User: The target is small ribosomal subunit protein uS8 from Alphaproteobacteria: MVVTDTISDMLTTIRNGLLLSKEFVKTPSSKIKLNLLKILQEEGFIKSFKENEIKKGIKEIKIDLSYTNGKPAIKIISRISKPGRRVYSKLKDLPSYFKGYGVTIVTTSKGIMTDKKARLENLSGEILCQVF

The starting binder is a nanobody, numbered sequentially along its chain: QVQLQESGGGLVQAGGSLRLSCAASGNSDILDNVGWYRQAPGKEREFVAAINDDGQTLYADSVKGRFTISRDNAKNTVYLQMNSLKPEDTAVYYCASFVRYYWGQGTQVTVSS

Computed backbone of the complex, before any changes:
Amino acid sequence: MVVTDTISDMLTTIRNGLLLSKEFVKTPSSKIKLNLLKILQEEGFIKSFKENEIKKGIKEIKIDLSYTNGKPAIKIISRISKPGRRVYSKLKDLPSYFKGYGVTIVTTSKGIMTDKKARLENLSGEILCQVF
Amino acid sequence: QVQLQESGGGLVQAGGSLRLSCAASGNSDILDNVGWYRQAPGKEREFVAAINDDGQTLYADSVKGRFTISRDNAKNTVYLQMNSLKPEDTAVYYCASFVRYYWGQGTQVTVSS
Repeated sequence: MVVTDTISDMLTTIRNGLLLSKEFVKTPSSKIKLNLLKILQEEGFIKSFKENEIKKGIKEIKIDLSYTNGKPAIKIISRISKPGRRVYSKLKDLPSYFKGYGVTIVTTSKGIMTDKKARLENLSGEILCQVF
Repeated sequence: QVQLQESGGGLVQAGGSLRLSCAASGNSDILDNVGWYRQAPGKEREFVAAINDDGQTLYADSVKGRFTISRDNAKNTVYLQMNSLKPEDTAVYYCASFVRYYWGQGTQVTVSS
């Protein structure tokens, strides 16, 4: 499928893997996915990830899923801004998402970051997804 | 113009039930990622329940098993069914969209003992 929302495809792959208690999932690689996964790892939602070249010019990401006491580290994951409908927001007005245990991941003029970092740098941006 | 309107609040005896509604007018995507929050007098606003457009739900521990969040896309409405209500559930309940970052005006729920 040529379209589409490849971020949403990755998030769905992660969600389905967690529902099935898989140790890992795989998704086609892209720069935006790698940047988003770095944040998810830093925030403790995934264990790790690694990009591998499976064929000349074709790369794949292995995402190691995270569980605490047999329960997924990610409880809910939502795609917010989509190719056909972008969502921009003032980040200062967001309350602490789930008292700071969740994150909003945003694209700003200075890159992909959490809502907390965007707030500290006083950056507005596009809301990619929200994770708890 | 987009608005969120809560309804269904009121006074109910402990052990009773209420169903709150959050209806959106305008853009149909406003309810794609929705949460219910509540604020009791003198307390901070707290999370109650959430639902996204994929049907994932999340509940605060204090309401799990008693409250059910659901959606009716044909009516552009999200519901919070509140059963086995307790006096500590007394609060103003707010519907909030995370897609457009709008809050409703709130609806009062009062649970008498």

Advisor: All structures and binding effects here are computed rather than measured, so they may be mistaken.

User: What would you expect the binder edits D32Y in CDR1 and D54Y in CDR2 to do to binding?

Advisor: Probably strengthen it, by the predictions. Both aspartates give up salt bridges, D32 with target R85 and D54 with target R15. Y54 still lies against R15, while Y32 only grazes target I80, K82 and R85. Binder N33 gains a hydrogen bond to target S78. A ring may suit arginine's flat face, though either edit could be responsible. This variant becomes the parent sequence, the best so far and the base for further edits.

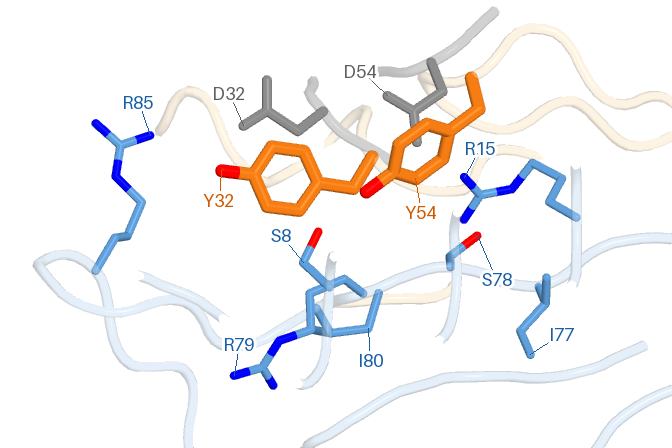
D32Y and D54Y near target R15, I80 and R85, with old side chains gray, new ones orange and target residues blue. Only one of the repeated predictions is pictured each time, with dashes for its possible hydrogen bonds; the text counts only contacts that most of the models share.

User: Should the N33V variant, in CDR1, bind worse than the parent sequence?

Advisor: No, it is predicted to bind better. N33 hydrogen-bonds to target S78 and Q130, whereas valine rests against target F132, and binder Y32 now settles onto target I80. A nonpolar side chain seems to suit this strand surface, where burying an amide may cost more than its bonds repay. N33V is kept.

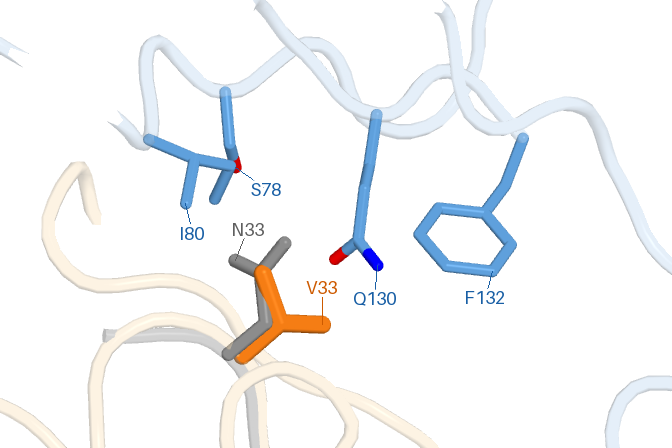
N33V beside target S78, I80, Q130 and F132.

User: Does Y54D, together with F98L in CDR3, bring about stronger binding?

Advisor: No, predicted binding weakens greatly. D54 trades ring packing for a salt bridge with target R15, and binder Y32 gains a hydrogen bond to target R85. Like the phenylalanine it replaces, binder L98 contacts target F98 and F132, and its backbone bonds to target Q130. These contacts do not explain so large a drop. Neither edit is kept.

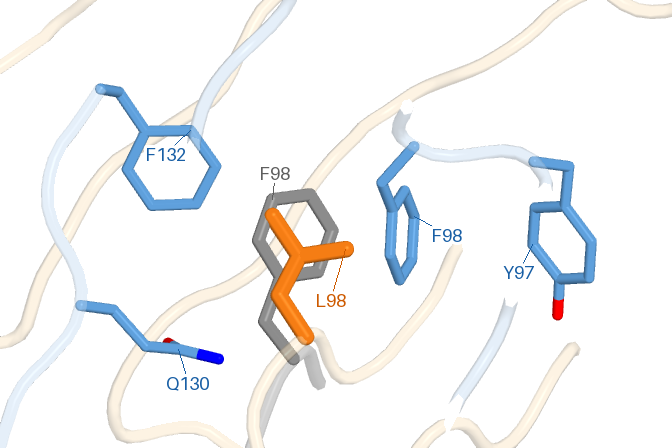
F98L among target Y97, F98, Q130 and F132.

User: Is the nanobody a worse binder after Y54D alone?

Advisor: Yes, it is modelled as worse, so Y54 stays. The same salt bridge and Y32 hydrogen bond appear, suggesting that covering R15 on the target's helix is worth more than pairing with its charge. The drop is smaller than with both edits, so F98L probably does harm too.

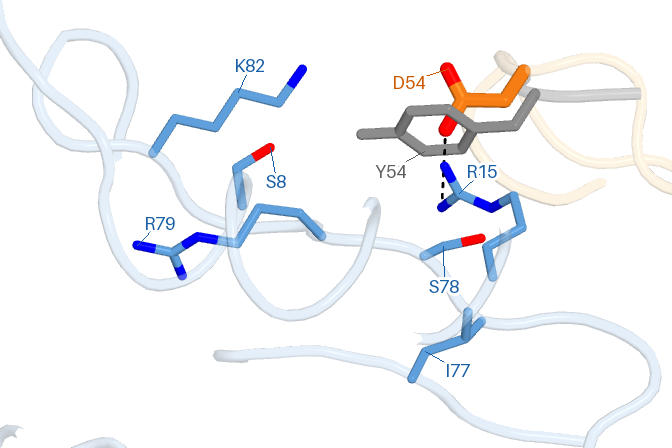
Y54D near target R15, I77 and S78.

User: Could F98M and Y101P, both in CDR3, weaken the interaction?

Advisor: Unlikely; the prediction is that they strengthen it. M98 retains the contacts with target F98, F132 and Q130 and also reaches target Y97. Binder position 101 moves from target L94 and P95 to D93. Flexible methionine may fit the aromatic patch well, and proline may stiffen the loop, but their contributions cannot be separated. Both join the parent sequence.

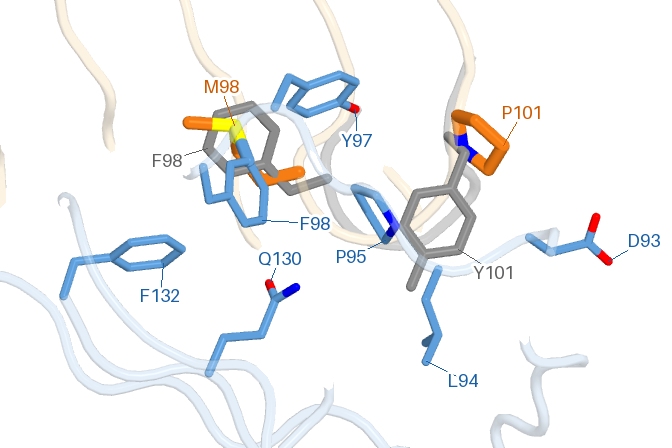
F98M and Y101P with target D93, L94, P95, Y97, F98 and F132.

User: Characterise the effect of D29E and V34M, both in CDR1.

Advisor: Favourable: predicted binding improves. D29 lies against target V87; the longer glutamate keeps that contact and forms a salt bridge with target R85. Position 34 has no lasting target contact either way. Binder Y32 adds target K82 and binder R100 bonds to the backbone of target Y88, while M98 leaves Y97. The salt bridge is a plausible cause, though M34 could act indirectly. Both are carried forward.

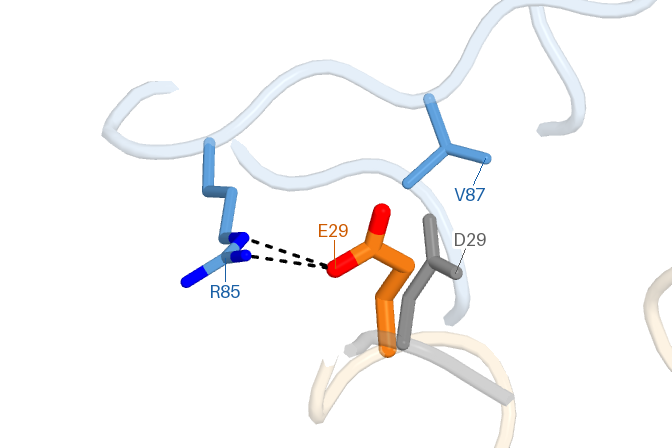
D29E next to target R85 and V87.

User: What do you expect from Y32G with V33I?

Advisor: Probably much weaker binding, according to the model. Glycine loses the tyrosine's hold on target I80 and K82, while I33 extends from target F132 to I76, S78 and Q130. Binder E29 also leaves V87, M98 leaves F132, and R100 loses its bond to Y88. Removing a side chain may loosen the surrounding interface. The parent sequence stands.

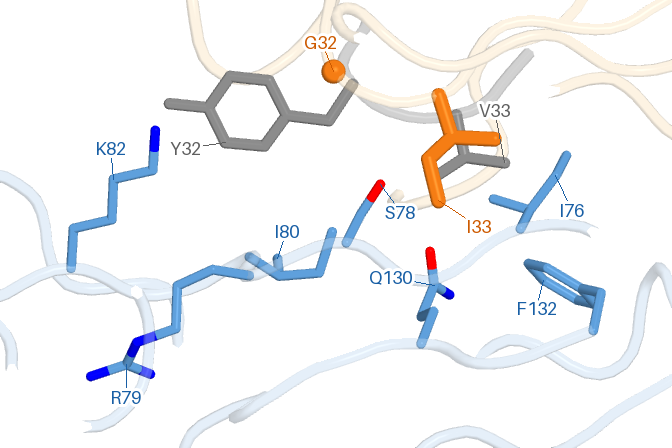
Y32G and V33I near target I76, S78, I80, K82, Q130 and F132.

User: Should a variant with Y32I and the CDR2 edit N52Q bind worse than the parent sequence?

Advisor: Yes, far worse in the prediction, and it is set aside. I32 keeps target I80 but loses K82. Q52 still contacts target I76 and bonds to S78, but lacks asparagine's hydrogen bond to the I77 backbone. Binder Q56 gains one to the backbone of target K75. Glutamine may be too long for this strand edge, although either edit could be costly.

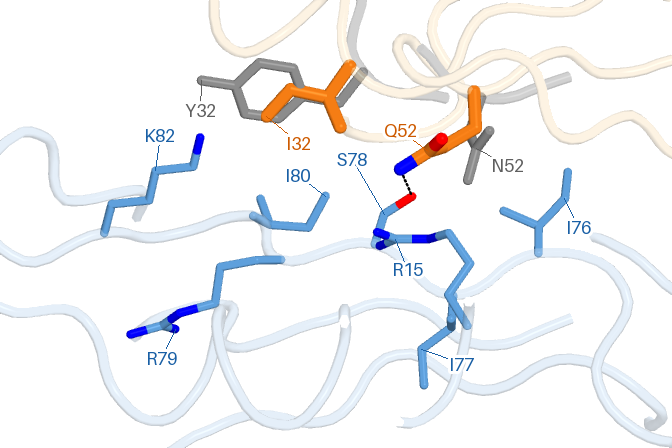
Y32I and N52Q with target I76, I77, S78, I80 and K82.

User: Do N27Q in CDR1 and N52V give stronger binding?

Advisor: No, expected binding falls sharply, and the variant cannot be placed reliably on the target. In the parent sequence N27 only brushes target R85, whereas N52 bonds to target I77 and S78. Valine's side chain cannot make those bonds, so it is the likelier cause, but there are no dependable new contacts to check. Both edits are dropped.

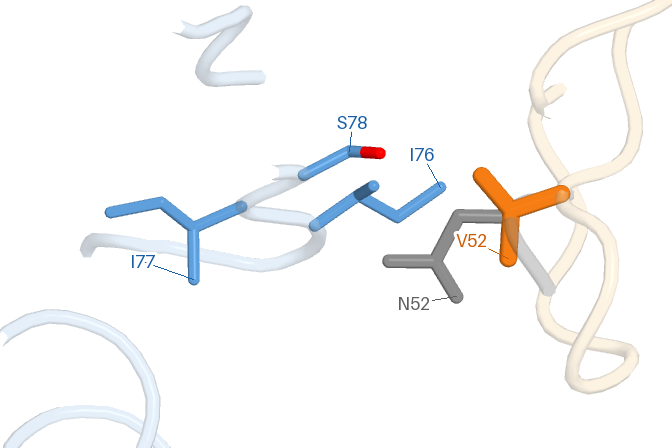
N52V with target I76, I77 and S78.

User: Is the binder worse after V33I by itself?

Advisor: No, it is predicted to bind about the same, so V33 stays. Isoleucine adds target I76, S78 and Q130 to valine's contact with F132, without evident benefit. This points to Y32G as the main source of the loss when the two are combined.

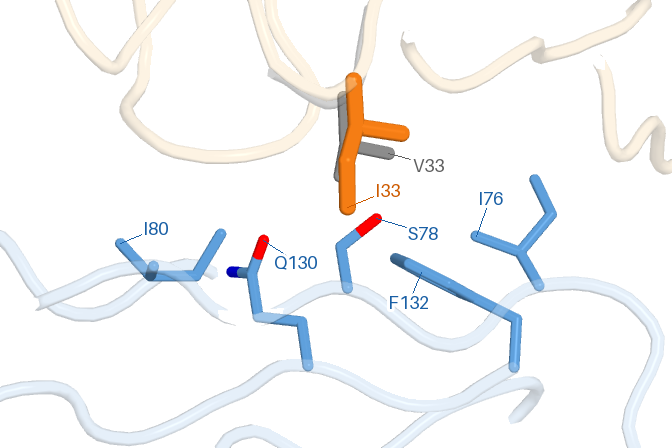
V33I among target I76, S78, Q130 and F132.

User: Could Y32Q weaken the interaction?

Advisor: Unlikely; modelled binding stays similar. Glutamine loses target K82 but still lies against I80 and adds a hydrogen bond to its backbone, which may compensate. An aromatic ring therefore appears dispensable on this target loop. The parent sequence retains Y32.

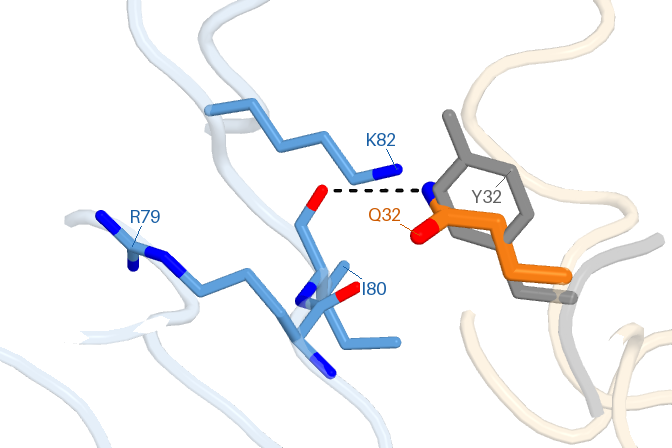
Y32Q beside target R79, I80 and K82.

User: How would you characterise V33L with the CDR3 edit R100L?

Advisor: Unfavourable: predicted binding suffers. L33 adds target I76 and Q130 to F132, while L100 loses arginine's hydrogen bond to the target Y88 backbone and scarcely reaches S89. That lost bond may matter, or leucine may fit position 33 less well than valine and isoleucine, which branch closer to the backbone. Neither edit is kept.

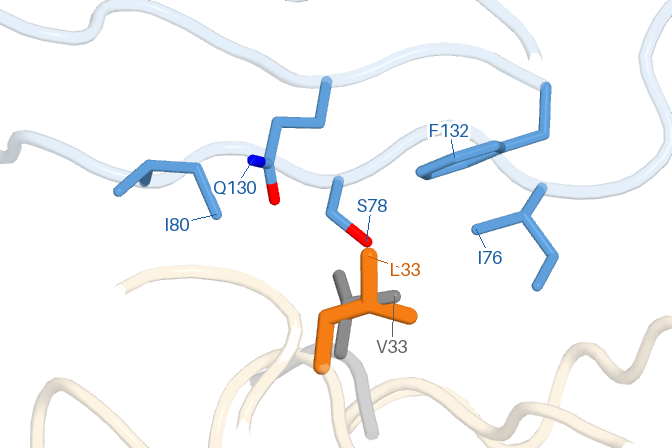
V33L near target I76, Q130 and F132.

User: What would Y54G and R100Y do to binding?

Advisor: Probably weaken it a great deal, the predictions say. G54 no longer covers target R15, and Y100 exchanges the Y88 backbone bond for contact with target V87. Binder Y32 loses K82 and N52 loses its bond to I77, though Q56 gains one to K75. Giving up anchors in two loops may unsettle the whole fit. The parent sequence is unchanged.

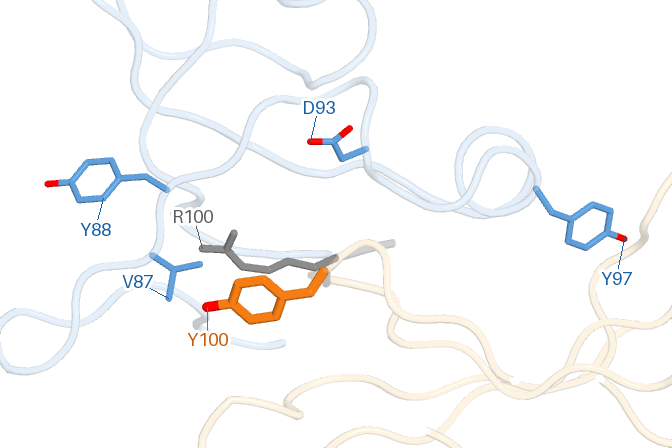
R100Y with target V87, Y88, D93 and Y97.

User: Should the E29Y and M98Q variant bind worse than the parent sequence?

Advisor: Yes, it is computed to bind worse, and is not kept. Y29 stays on target V87 but cannot form the salt bridge with R85. Q98 keeps target F98 and the backbone bond to Q130 but loses F132, while binder F47 gains contact with target F98. Either the missing charge or a polar amide in the aromatic patch could account for the result.

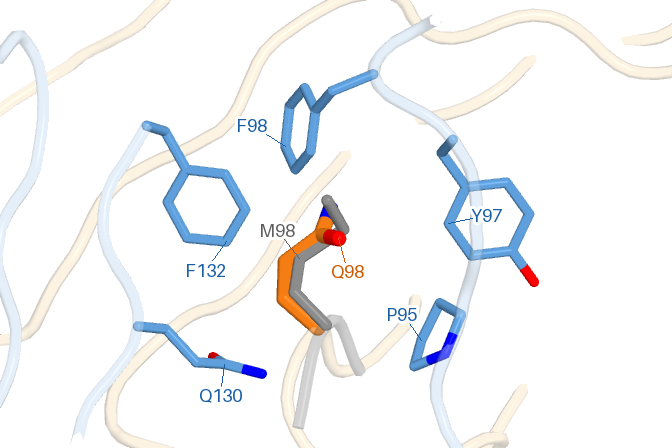
M98Q among target Y97, F98, Q130 and F132.

User: Does N52S with Y54E bring about stronger binding?

Advisor: No, predicted binding weakens. The shorter serine loses both hydrogen bonds and only skims target I76 and S78. E54 lies against target R15 without a salt bridge. Binder Q56 gains the K75 backbone bond, but E29 leaves V87 and Y32 leaves K82. The result fits a preference for both N52 and Y54 without isolating either, and both stay.

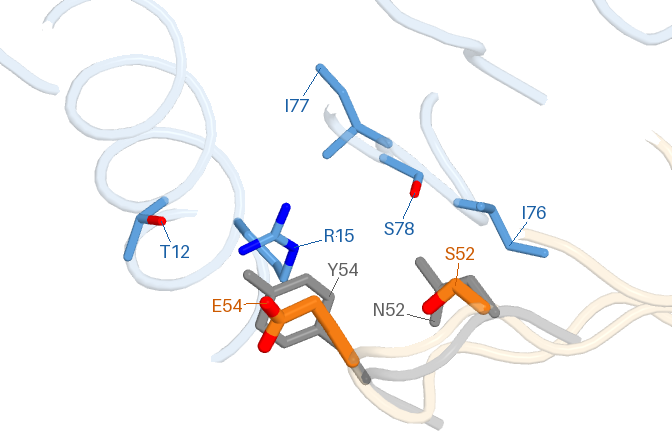
N52S and Y54E near target R15, I76, I77 and S78.

User: Is the binder worse after A50L and T57F in CDR2?

Advisor: No, it is expected to bind about the same. A50 hardly reaches target I76, whereas leucine contacts I76, F98 and F132. Position 57 stays at the fringe of target K75 and I76. Binder L58 loses I76 and binder F47 loses target Y101, so the extra bulk may simply displace existing packing. Neither edit is adopted.

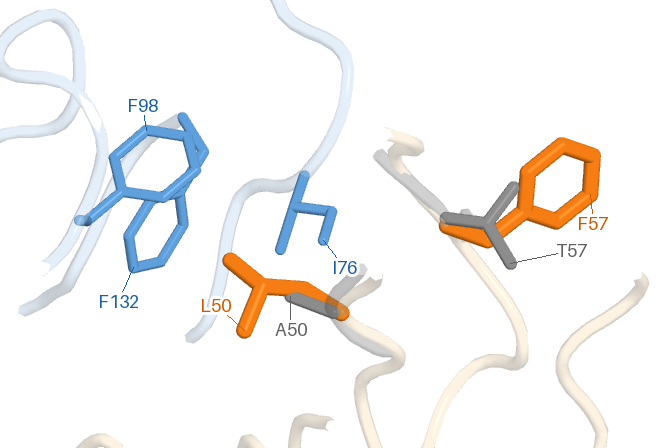
A50L and T57F with target I76, F98 and F132.

User: Could S28V and E29Q in CDR1 weaken the interaction?

Advisor: Yes, they likely weaken it severely, going by the model. S28 just brushes target R85, and valine makes no lasting contact. Q29 lies against R85 and hydrogen-bonds to it, but loses the salt bridge and target V87. Charge may matter here, though S28V could also alter the loop. Both are discarded.

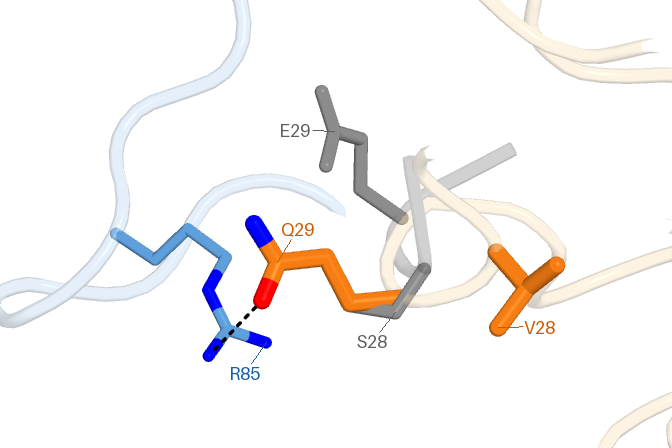
S28V and E29Q near target R85, with the old binder overlaid on the new pose.

User: Which design is best overall, and what does this target want from a binder?

Advisor: The best carries D29E, D32Y, N33V, V34M, D54Y, F98M and Y101P. It is predicted to bind far better than the start, with a confidently modelled interface.

Its sequence is: QVQLQESGGGLVQAGGSLRLSCAASGNSEILYVMGWYRQAPGKEREFVAAINDYGQTLYADSVKGRFTISRDNAKNTVYLQMNSLKPEDTAVYYCASMVRPYWGQGTQVTVSS

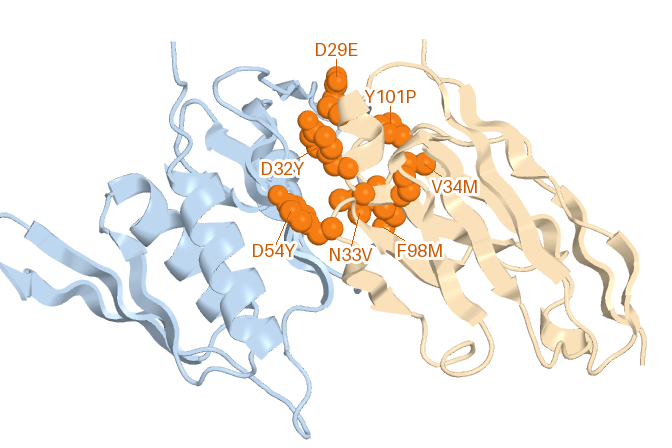
The whole final complex, with the target pale blue, the binder pale orange and side chains that differ from the start as orange spheres.

The predictions favour nonpolar packing bordered by well-placed polar bonds. Target F132 and F98 suit valine or isoleucine at binder position 33 and methionine at 98, with binder L58 alongside and framework Y37 and W103 against target Y97. Target R15 prefers tyrosine at binder 54 to aspartate, and the loop around target I80 accepts tyrosine or glutamine at binder 32.

The favoured polar contacts are binder N52 and Q56 along the target's I77 strand, E29 with target R85, and R100 with the target Y88 backbone. Q56 is never varied, and the support for the other three, as for M34, M98 and P101, comes only from paired edits.

The predictions argue against glycine at binder 32 or 54, acids at 54, leucine or glutamine at 98, replacing N52 or R100, and removing the charge at 29, again mostly from paired edits. Extra bulk at 33, 50 or 57 brings no predicted gain, even where it adds contacts.